Designing an antibody Fv against a GIY-YIG nuclease family protein

The target was a GIY-YIG nuclease family protein from Alkalimarinus, possibly a single domain of it: MSESSSSSWWVYLILTESELIYTGIAKDTERRFQEHLATYEGRGTKGAKFFRGHKPLNIIYQEAAQNRSEATRRELMIKKLPRDKKWALANMAEPDSTDVITKAQ

The starting Fv, numbered sequentially along each chain, was: VH: EVQLVESGGGLVQPGGSLRLSCAASGFTISDYFMHWVRKAPGKGLEWVARILASSDYTRYADSVKGRFTISADTSKNTAYLQMNSLRAEDTAVYYCSRSKISSGPYLEYWGQGTLVTVSS VL: DIQMTQSPSSLSASVGDRVTITCRASQDIESLLAWYQEKPGKAPKLLIYSADTLQSGVPSRFSGSRSGTDFTLTISSLQPEDFATYYCQQGYGTPFTFGQGTKVEIK

Modelled complex:
Amino acid sequence: MSESSSSSWWVYLILTESELIYTGIAKDTERRFQEHLATYEGRGTKGAKFFRGHKPLNIIYQEAAQNRSEATRRELMIKKLPRDKKWALANMAEPDSTDVITKAQ
Amino acid sequence: EVQLVESGGGLVQPGGSLRLSCAASGFTISDYFMHWVRKAPGKGLEWVARILASSDYTRYADSVKGRFTISADTSKNTAYLQMNSLRAEDTAVYYCSRSKISSGPYLEYWGQGTLVTVSS
Amino acid sequence: DIQMTQSPSSLSASVGDRVTITCRASQDIESLLAWYQEKPGKAPKLLIYSADTLQSGVPSRFSGSRSGTDFTLTISSLQPEDFATYYCQQGYGTPFTFGQGTKVEIK
């Protein structure tokens, strides 16, 4: 029996409409994505301010961290990467069909 | 065995319209960006348009904005290019391709193309 | 729009030759560049993405490199099946522009 990842912290990447890649952390990346999308659409204020001007399209990558402190350290490292390296990270994470699918509206 | 099959090309007069189809098999288009790229006689490749197939988010080359519309029907696993107000310079072989959402816009599979000829 | 200037426009080479094709971007595009091979009567084929990463199934004689905004495709030992036209393409932003192409012909 593996432990549930629902209690883990995640570091994630979101591709935007404008070809930017946003880095964040959350316990529930799908809920966090919906908060960001709602912020872009003017339906809420819980998402990051970045998404007031940038439409989130997809979570393109996520990785588990053991706790928030480790997630924060990893987030800071990933944020400093150029966009091509953020994409390379996402592409290396497995050519499986889908990890997360955005719900663009 | 990813396959992309373009259809709908043909001869059309200037000012006319044509709709291209790109039928996909071996994958689900809703997980990808779908693209159109064209090659005019004696010229190189020109990227035309893309769509995030799970939504209606689109981008176009300036040369076709306002005249061409890319769309997708995920229930038919098919992308489309509606071409209106066609001009002689739109004469080309039109290719359909895909790129992964989780990587850059690298066109990893291409169909064999469909010829569009715009002539009087 | 980001312009991609490819050189040479054509070259003649013999089987076994080392072939080098260059592509220059009109602005910084990071390593967001792909190389494609096009043979007559066939669709283009992705060879290299992210400037230097070989696509699955592509022979190791193909390689790519980047120096600033200059990108290079190298074929270390040209084979008969490599006579084709090669295109670079930037993936930094729409429109995703291509170079003009380089035709590699048999000498």

All structures and binding outcomes here were predicted by computation, and none was measured.

VH S102I with S103L was predicted to make the Fv a weaker binder than the starting design. In CDR-H3, Ser102 had shared a backbone hydrogen bond with target Asn91, against which Ser103 packed. The variant had no reliable pose, so its contacts were unknown. Two larger, nonpolar side chains may have crowded the loop, and the starting design remained the current lead.

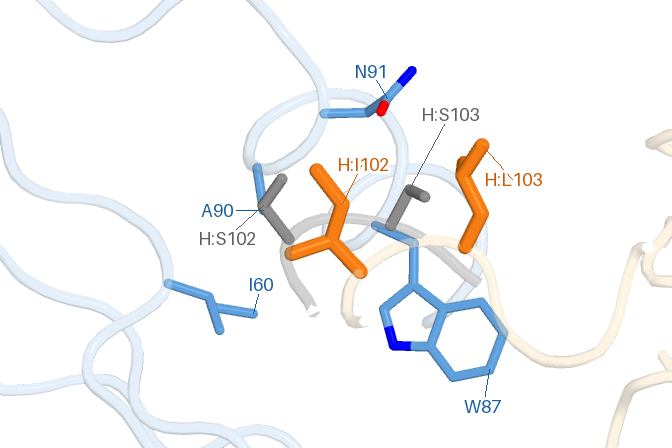
VH S102I and S103L near target Trp87 and Asn91, with old side chains in gray, new ones in orange and target residues in blue. Throughout, dashed lines are the polar contacts of just the one model drawn; the description keeps to bonds found in a majority of the models.

The design with VH D56S, I101T and E108L was predicted to bind far more strongly than the current lead. Ile101 had packed on target Asn58, whereas in a shifted pose Thr101 lay against Asn91 and Glu94. Leu108 grazed target Asp96, and position 56 made no steady contact before or after. In CDR-H2, Leu52 reached target Asn58, Ser55 met Leu57, and Tyr57 gained a hydrogen bond to Glu19, while VH Ser103 left Asn91. Shedding two negative charges may have suited a site rich in acidic residues, though no replacement was tested alone. All three were carried forward.

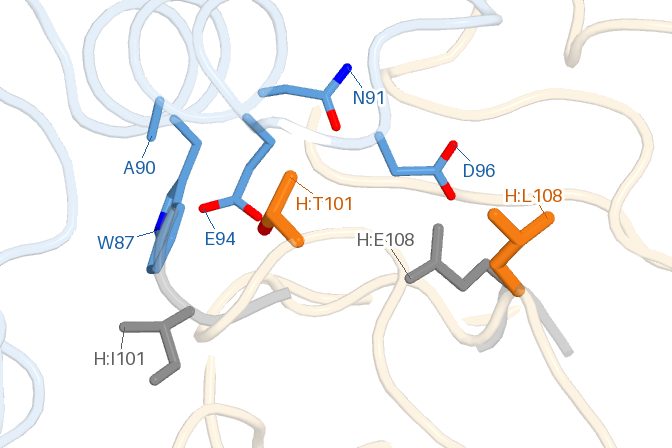
VH I101T and E108L near target Asn91, Glu94 and Asp96, with the old binder laid onto the new pose.

Combining VH T101Y and S103G with VL Y92D was predicted to harm binding greatly. Besides the packing of Thr101, this put at risk the contacts of VH Ser103 with target Asn58 and Trp87, and of VL Tyr92 with target Arg83. No dependable pose emerged to show which mattered, and the design was dropped.

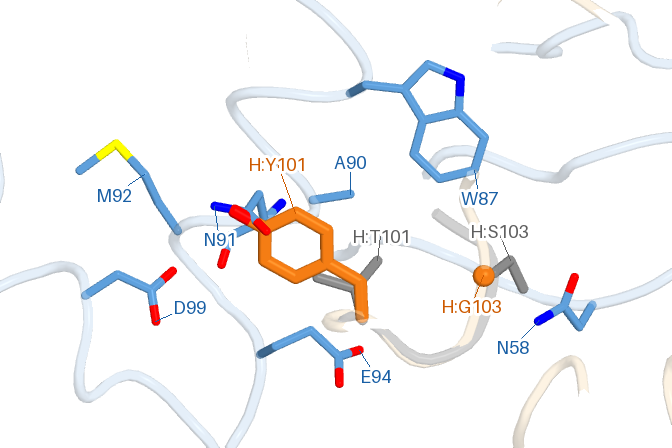
VH T101Y and S103G laid onto the earlier pose, near target Asn58, Trp87, Asn91 and Glu94.

VH K100R rendered this lead much less potent in the prediction. Lys100 had packed on target Asn91 and formed a salt bridge with target Asp99. Arginine kept the charge but brought a broader tip, which may not have fitted that arrangement. The complex could not be modelled confidently, and lysine stayed.

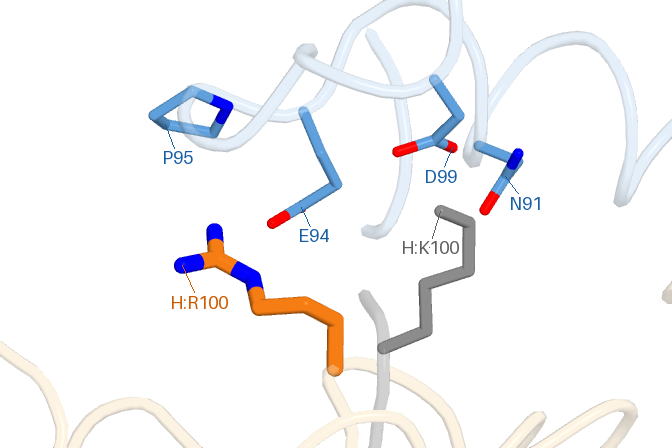
VH K100R laid onto the earlier pose, near target Asn91 and Asp99.

The VH L52D design was expected to bind far more weakly than the current lead. Leu52 had rested on target Asn58, next to the hydrophobic Leu57. No firm pose was found, but burying a carboxylate there would plausibly cost more in lost hydration than it repaid. Leucine was kept.

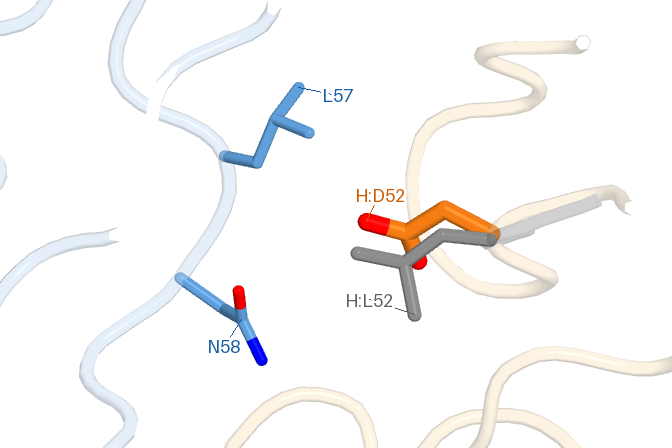
VH L52D laid onto the earlier pose, beside target Leu57 and Asn58.

Together, VL T53V, L54T and Y92D were predicted to be strongly detrimental. Neither CDR-L2 position had steady target contact before or after. In CDR-L3, Asp92 kept the backbone hydrogen bond to target Arg83 and exchanged the tyrosine's packing for a salt bridge. An exposed ion pair may be worth less than a ring lying against arginine, although the other replacements could have acted indirectly. None was adopted.

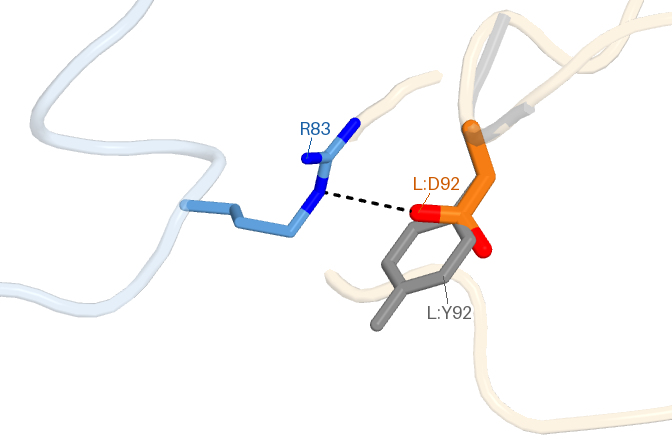
VL Y92D beside target Arg83.

VH Y57F and G104H with VL S31G left the Fv far less potent, as modelled. VH Tyr57 lost the hydroxyl available to bond target Glu19, and VL Ser31 lost the one facing target Asp84. VH Gly104, which had skimmed target Trp87, gained a bulky ring. Without a trustworthy pose the effects could not be separated, and the lead stood.

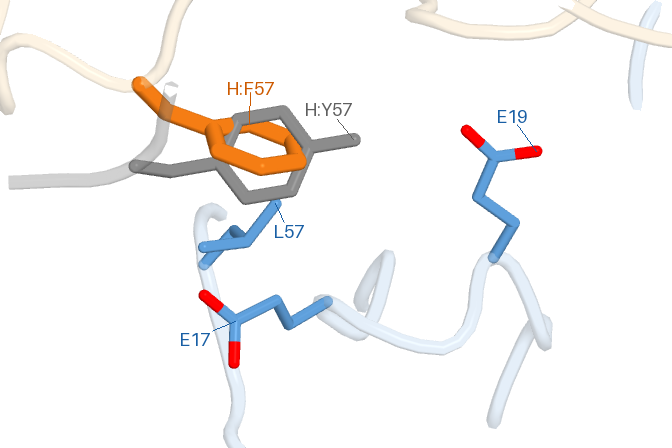
VH Y57F near target Glu17, Glu19 and Leu57.

The design pairing VH T101Y with VL S31N was computed to bind much more weakly than the current lead. Both replacements enlarged small contact residues: Thr101 against target Asn91 and Glu94, and Ser31 hydrogen-bonded to target Asp84. As in the earlier design carrying Tyr101, the pose was unresolved, hinting that the ring lacked room without proving it. The pair was discarded.

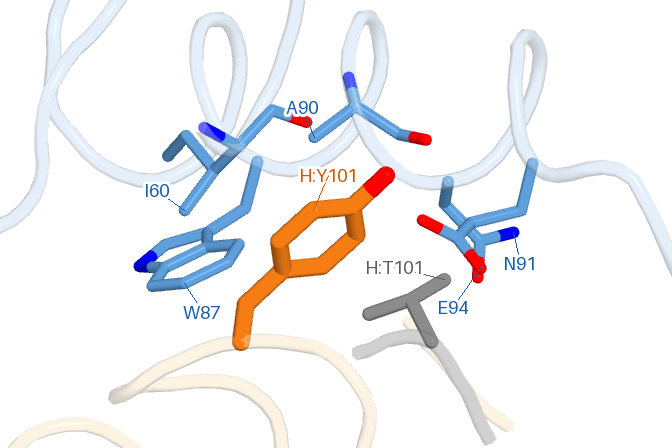
VH T101Y laid onto the earlier pose, near target Trp87, Asn91 and Glu94.

VH F33M with S55A was predicted to benefit binding. Ala55 still packed on target Leu57, a natural partner for a methyl group, and added a backbone hydrogen bond to target Lys55. In CDR-H1, Met33 only brushed target Leu15, where phenylalanine had packed. VH Ser102 switched its hydrogen bond from target Glu94 to Asn58, while VH Tyr57 lost its bond to Glu19 and VH Ser103 its packing on Trp87. These mixed changes singled out neither replacement, and both entered the current lead.

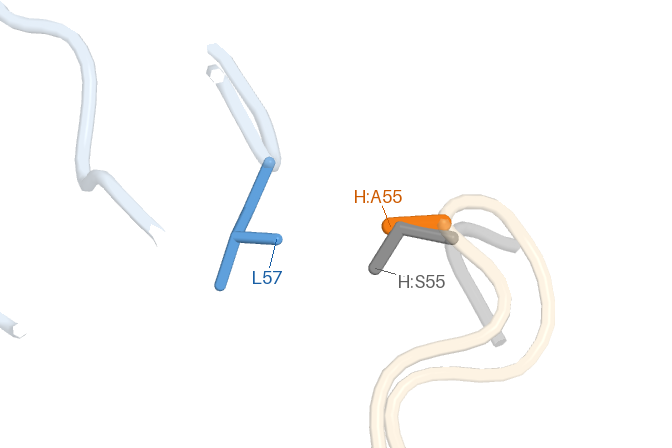
VH S55A against target Leu57.

VL T94H lowered the predicted potency. Thr94 in CDR-L3 had packed on target Glu19 and hydrogen-bonded to it through both backbone and side chain, whereas histidine scarcely reached it. The short hydroxyl-bearing residue apparently matched the carboxylate's position better, and it was retained.

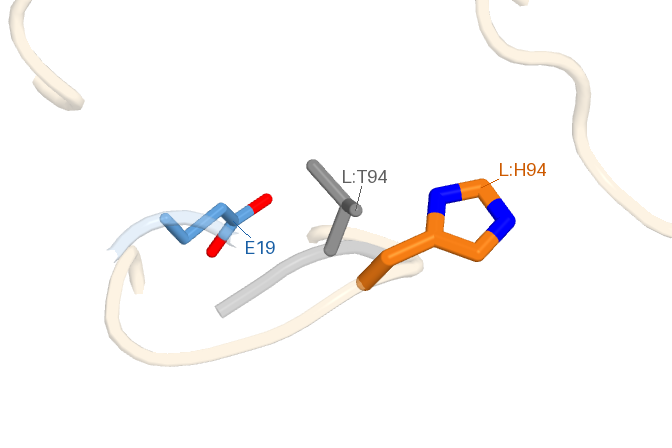
VL T94H beside target Glu19.

The VH Y32K and S103E design was predicted to bind far less strongly than the current lead. Lys32 gave up the tyrosine's faint contact with target Glu94. Glu103 kept the hydrogen bond to target Asn58 and added packing on Leu15, Asn58 and Ile60, but VH Leu52 and Ser102 both lost hold of Asn58. The extra packing may have come at the price of pushing a charge against hydrophobic residues. Neither replacement was kept.

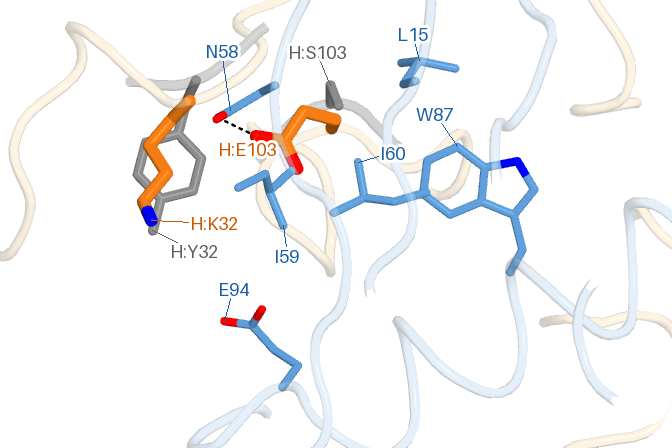
VH S103E and Y32K, with target Leu15, Asn58, Ile60 and Glu94.

Applied together, VH Y57I, S102P and Y106N were expected to damage binding severely. Tyr57 had covered target Glu17 and Leu57, Ser102 had bonded to Asn58, and Tyr106 had lightly touched Asn91. The design removed two rings and a hydroxyl-bearing serine while constraining the CDR-H3 backbone with proline. Its pose was too uncertain to identify the cause, and it was set aside.

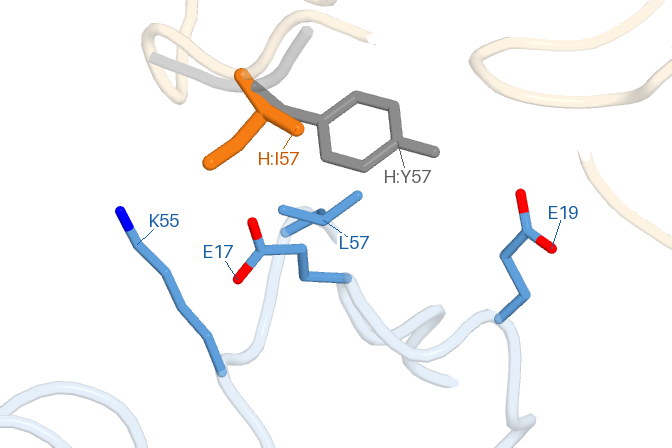
VH Y57I near target Glu17 and Leu57.

VH S103D, Y106N and L108V made the modelled binder much less potent. Asp103 still bonded to target Asn58 and packed on Leu15, Ile60 and Trp87, Asn106 remained marginal at target Asn91, and Val108 fell short of target Asp96. VH Leu52 lost its packing on Asn58, and VH Pro105 left Trp87. This echoed the Glu103 design, suggesting that an acid sat poorly in this largely nonpolar spot, though neither acid was tried alone. The lead was unchanged.

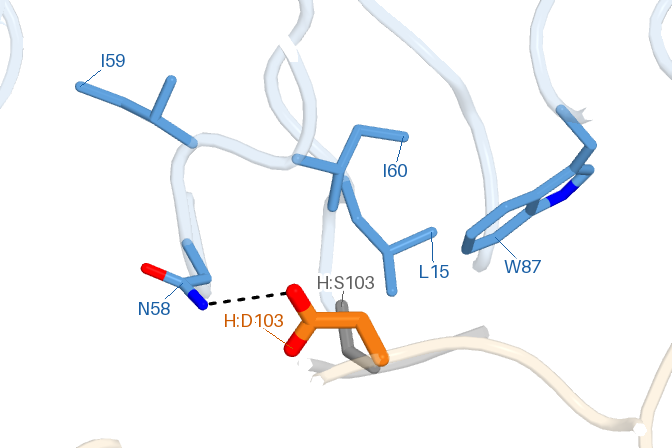
VH S103D among target Leu15, Asn58, Ile60 and Trp87.

VH K100R, now in the background containing Met33 and Ala55, was predicted to bind more strongly than the current lead. Here Lys100 had formed a salt bridge with target Asp96. Arg100 instead hydrogen-bonded to the backbone and side chain of target Asn91 and packed on Pro95. VH Arg98 took over the salt bridge, VH Tyr109 also bonded to Asp96, and VH Leu108 settled on Pro95, although VH Thr101 left Glu94. Arginine's multiple donors seemed to support this network, and it was carried forward. Given its earlier result, its value evidently depended on the surrounding sequence.

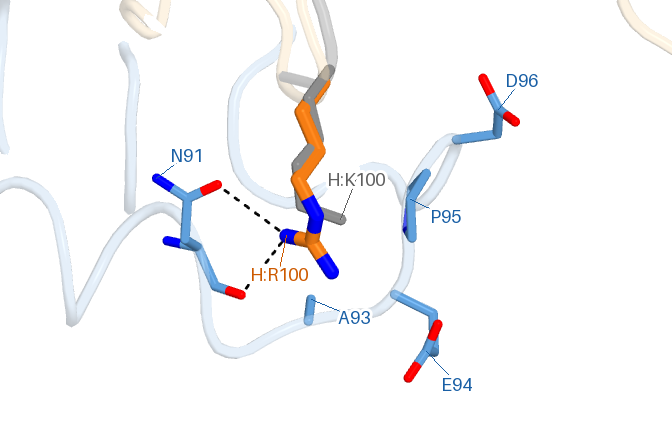
VH K100R near target Asn91, Pro95 and Asp96.

VH Y57L was predicted to be highly detrimental. Tyr57 had been packing on target Glu17 and Leu57, and the variant gave no credible pose. With the replacement made alone, the result suggested that hydrophobicity was insufficient here. Since the designs with phenylalanine and isoleucine had also fared badly, both ring and hydroxyl may have mattered. Tyrosine stayed.

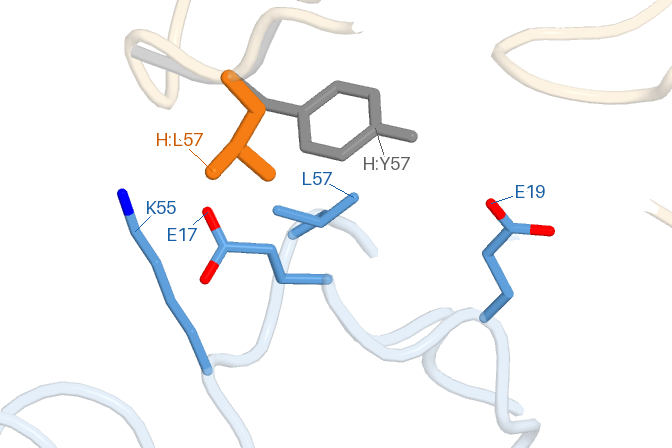
VH Y57L laid onto the earlier pose, near target Glu17 and Leu57.

VH R100Y reduced the Fv's computed potency. Tyrosine packed on target Asn91 but reproduced neither arginine's hydrogen bonds nor its contact with Pro95. VH Arg98 and Tyr109 also let go of target Asp96, and VH Leu108 left Pro95. Arg100 thus appeared to help position its neighbors, and it was retained.

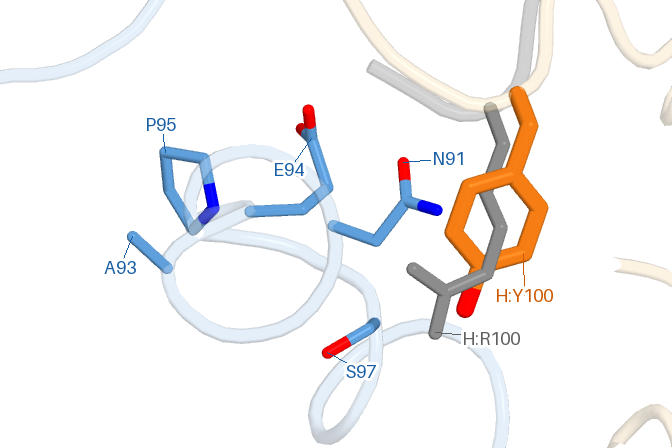
VH R100Y near target Asn91 and Pro95.

The design with VH P105Y and VL Y49T was expected to bind far more weakly than the current lead. Tyr105 maintained the packing on target Trp87 and added a hydrogen bond to Arg83, but Thr49 lost the framework tyrosine's contact with target Asn91. VH Thr101 and Ser102 engaged target Glu94, while Ser102 lost Asn58, VH Arg100 lost a bond to Asn91, and VH Leu108 left Pro95. Removing either the rigid proline or the VL ring could have unsettled CDR-H3, and the design was dropped.

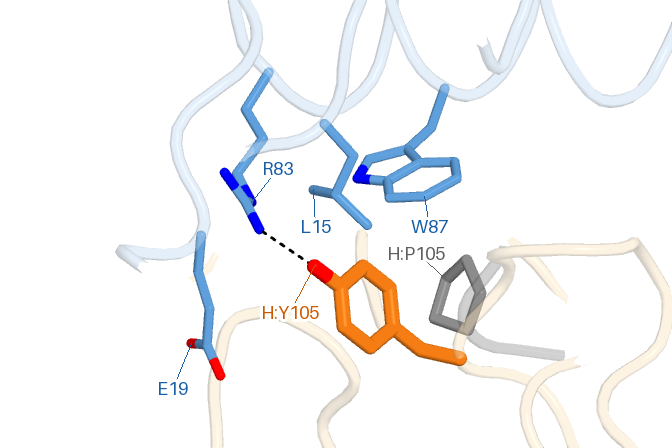
VH P105Y near target Arg83 and Trp87.

VH R100L was predicted to impair binding greatly. Leucine packed on target Ser97 instead of Asn91 and Pro95, and VH Leu108 again lost Pro95. A shorter side chain with no hydrogen-bond donors presumably could not hold this region together, so arginine remained.

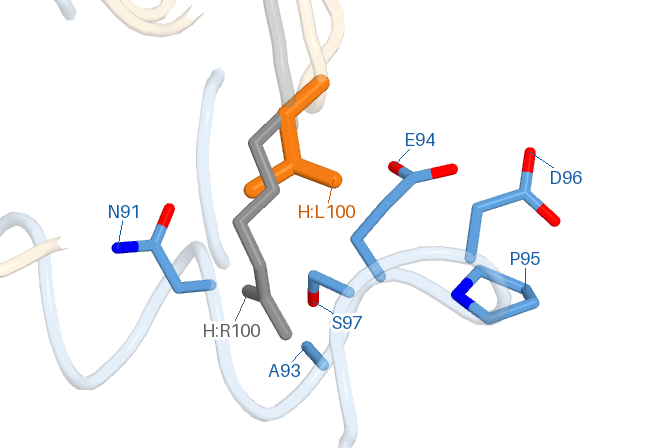
VH R100L near target Asn91, Pro95 and Ser97.

The best design overall carried VH F33M, S55A, D56S, K100R, I101T and E108L. It had a confidently modelled interface and was predicted to bind far better than the starting Fv.

Its sequence was: VH: EVQLVESGGGLVQPGGSLRLSCAASGFTISDYMMHWVRKAPGKGLEWVARILASASYTRYADSVKGRFTISADTSKNTAYLQMNSLRAEDTAVYYCSRSRTSSGPYLLYWGQGTLVTVSS VL: DIQMTQSPSSLSASVGDRVTITCRASQDIESLLAWYQEKPGKAPKLLIYSADTLQSGVPSRFSGSRSGTDFTLTISSLQPEDFATYYCQQGYGTPFTFGQGTKVEIK

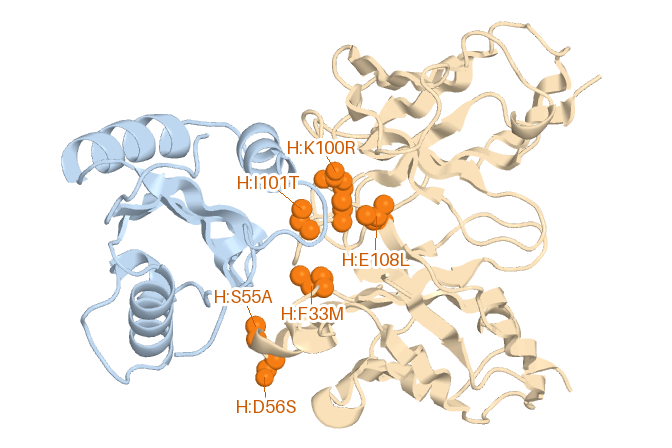
The final complex, with the target in pale blue, the binder in pale orange and side chains that differ from the start as orange spheres.

At target Asn91, Pro95 and Asp96, the predictions favored arginine at VH 100, though only in the later background, supported by VH Arg98, Thr101, Leu108 and Tyr109 and by VL Tyr49. Along target Glu17, Leu57 and Asn58, they favored tyrosine at VH 57, nonpolar residues at VH 52 and 55, and small hydrogen-bonding serines at VH 102 and 103. Target Glu19 was best served by VL Thr94, alongside a salt bridge from VH Arg50. The helix bearing Arg83, Asp84 and Trp87 was held by VL Glu30, Ser31, Leu32 and Tyr92 and by VH Pro105.

The predictions disfavored an acid at VH 52, leucine at VH 57, tyrosine or leucine at VH 100, and histidine at VL 94. Less certainly, because they came only in combinations, they also argued against bulk at VH 101 to 103 and acids at VH 103 or VL 92. New contacts often failed to compensate when established ones were displaced.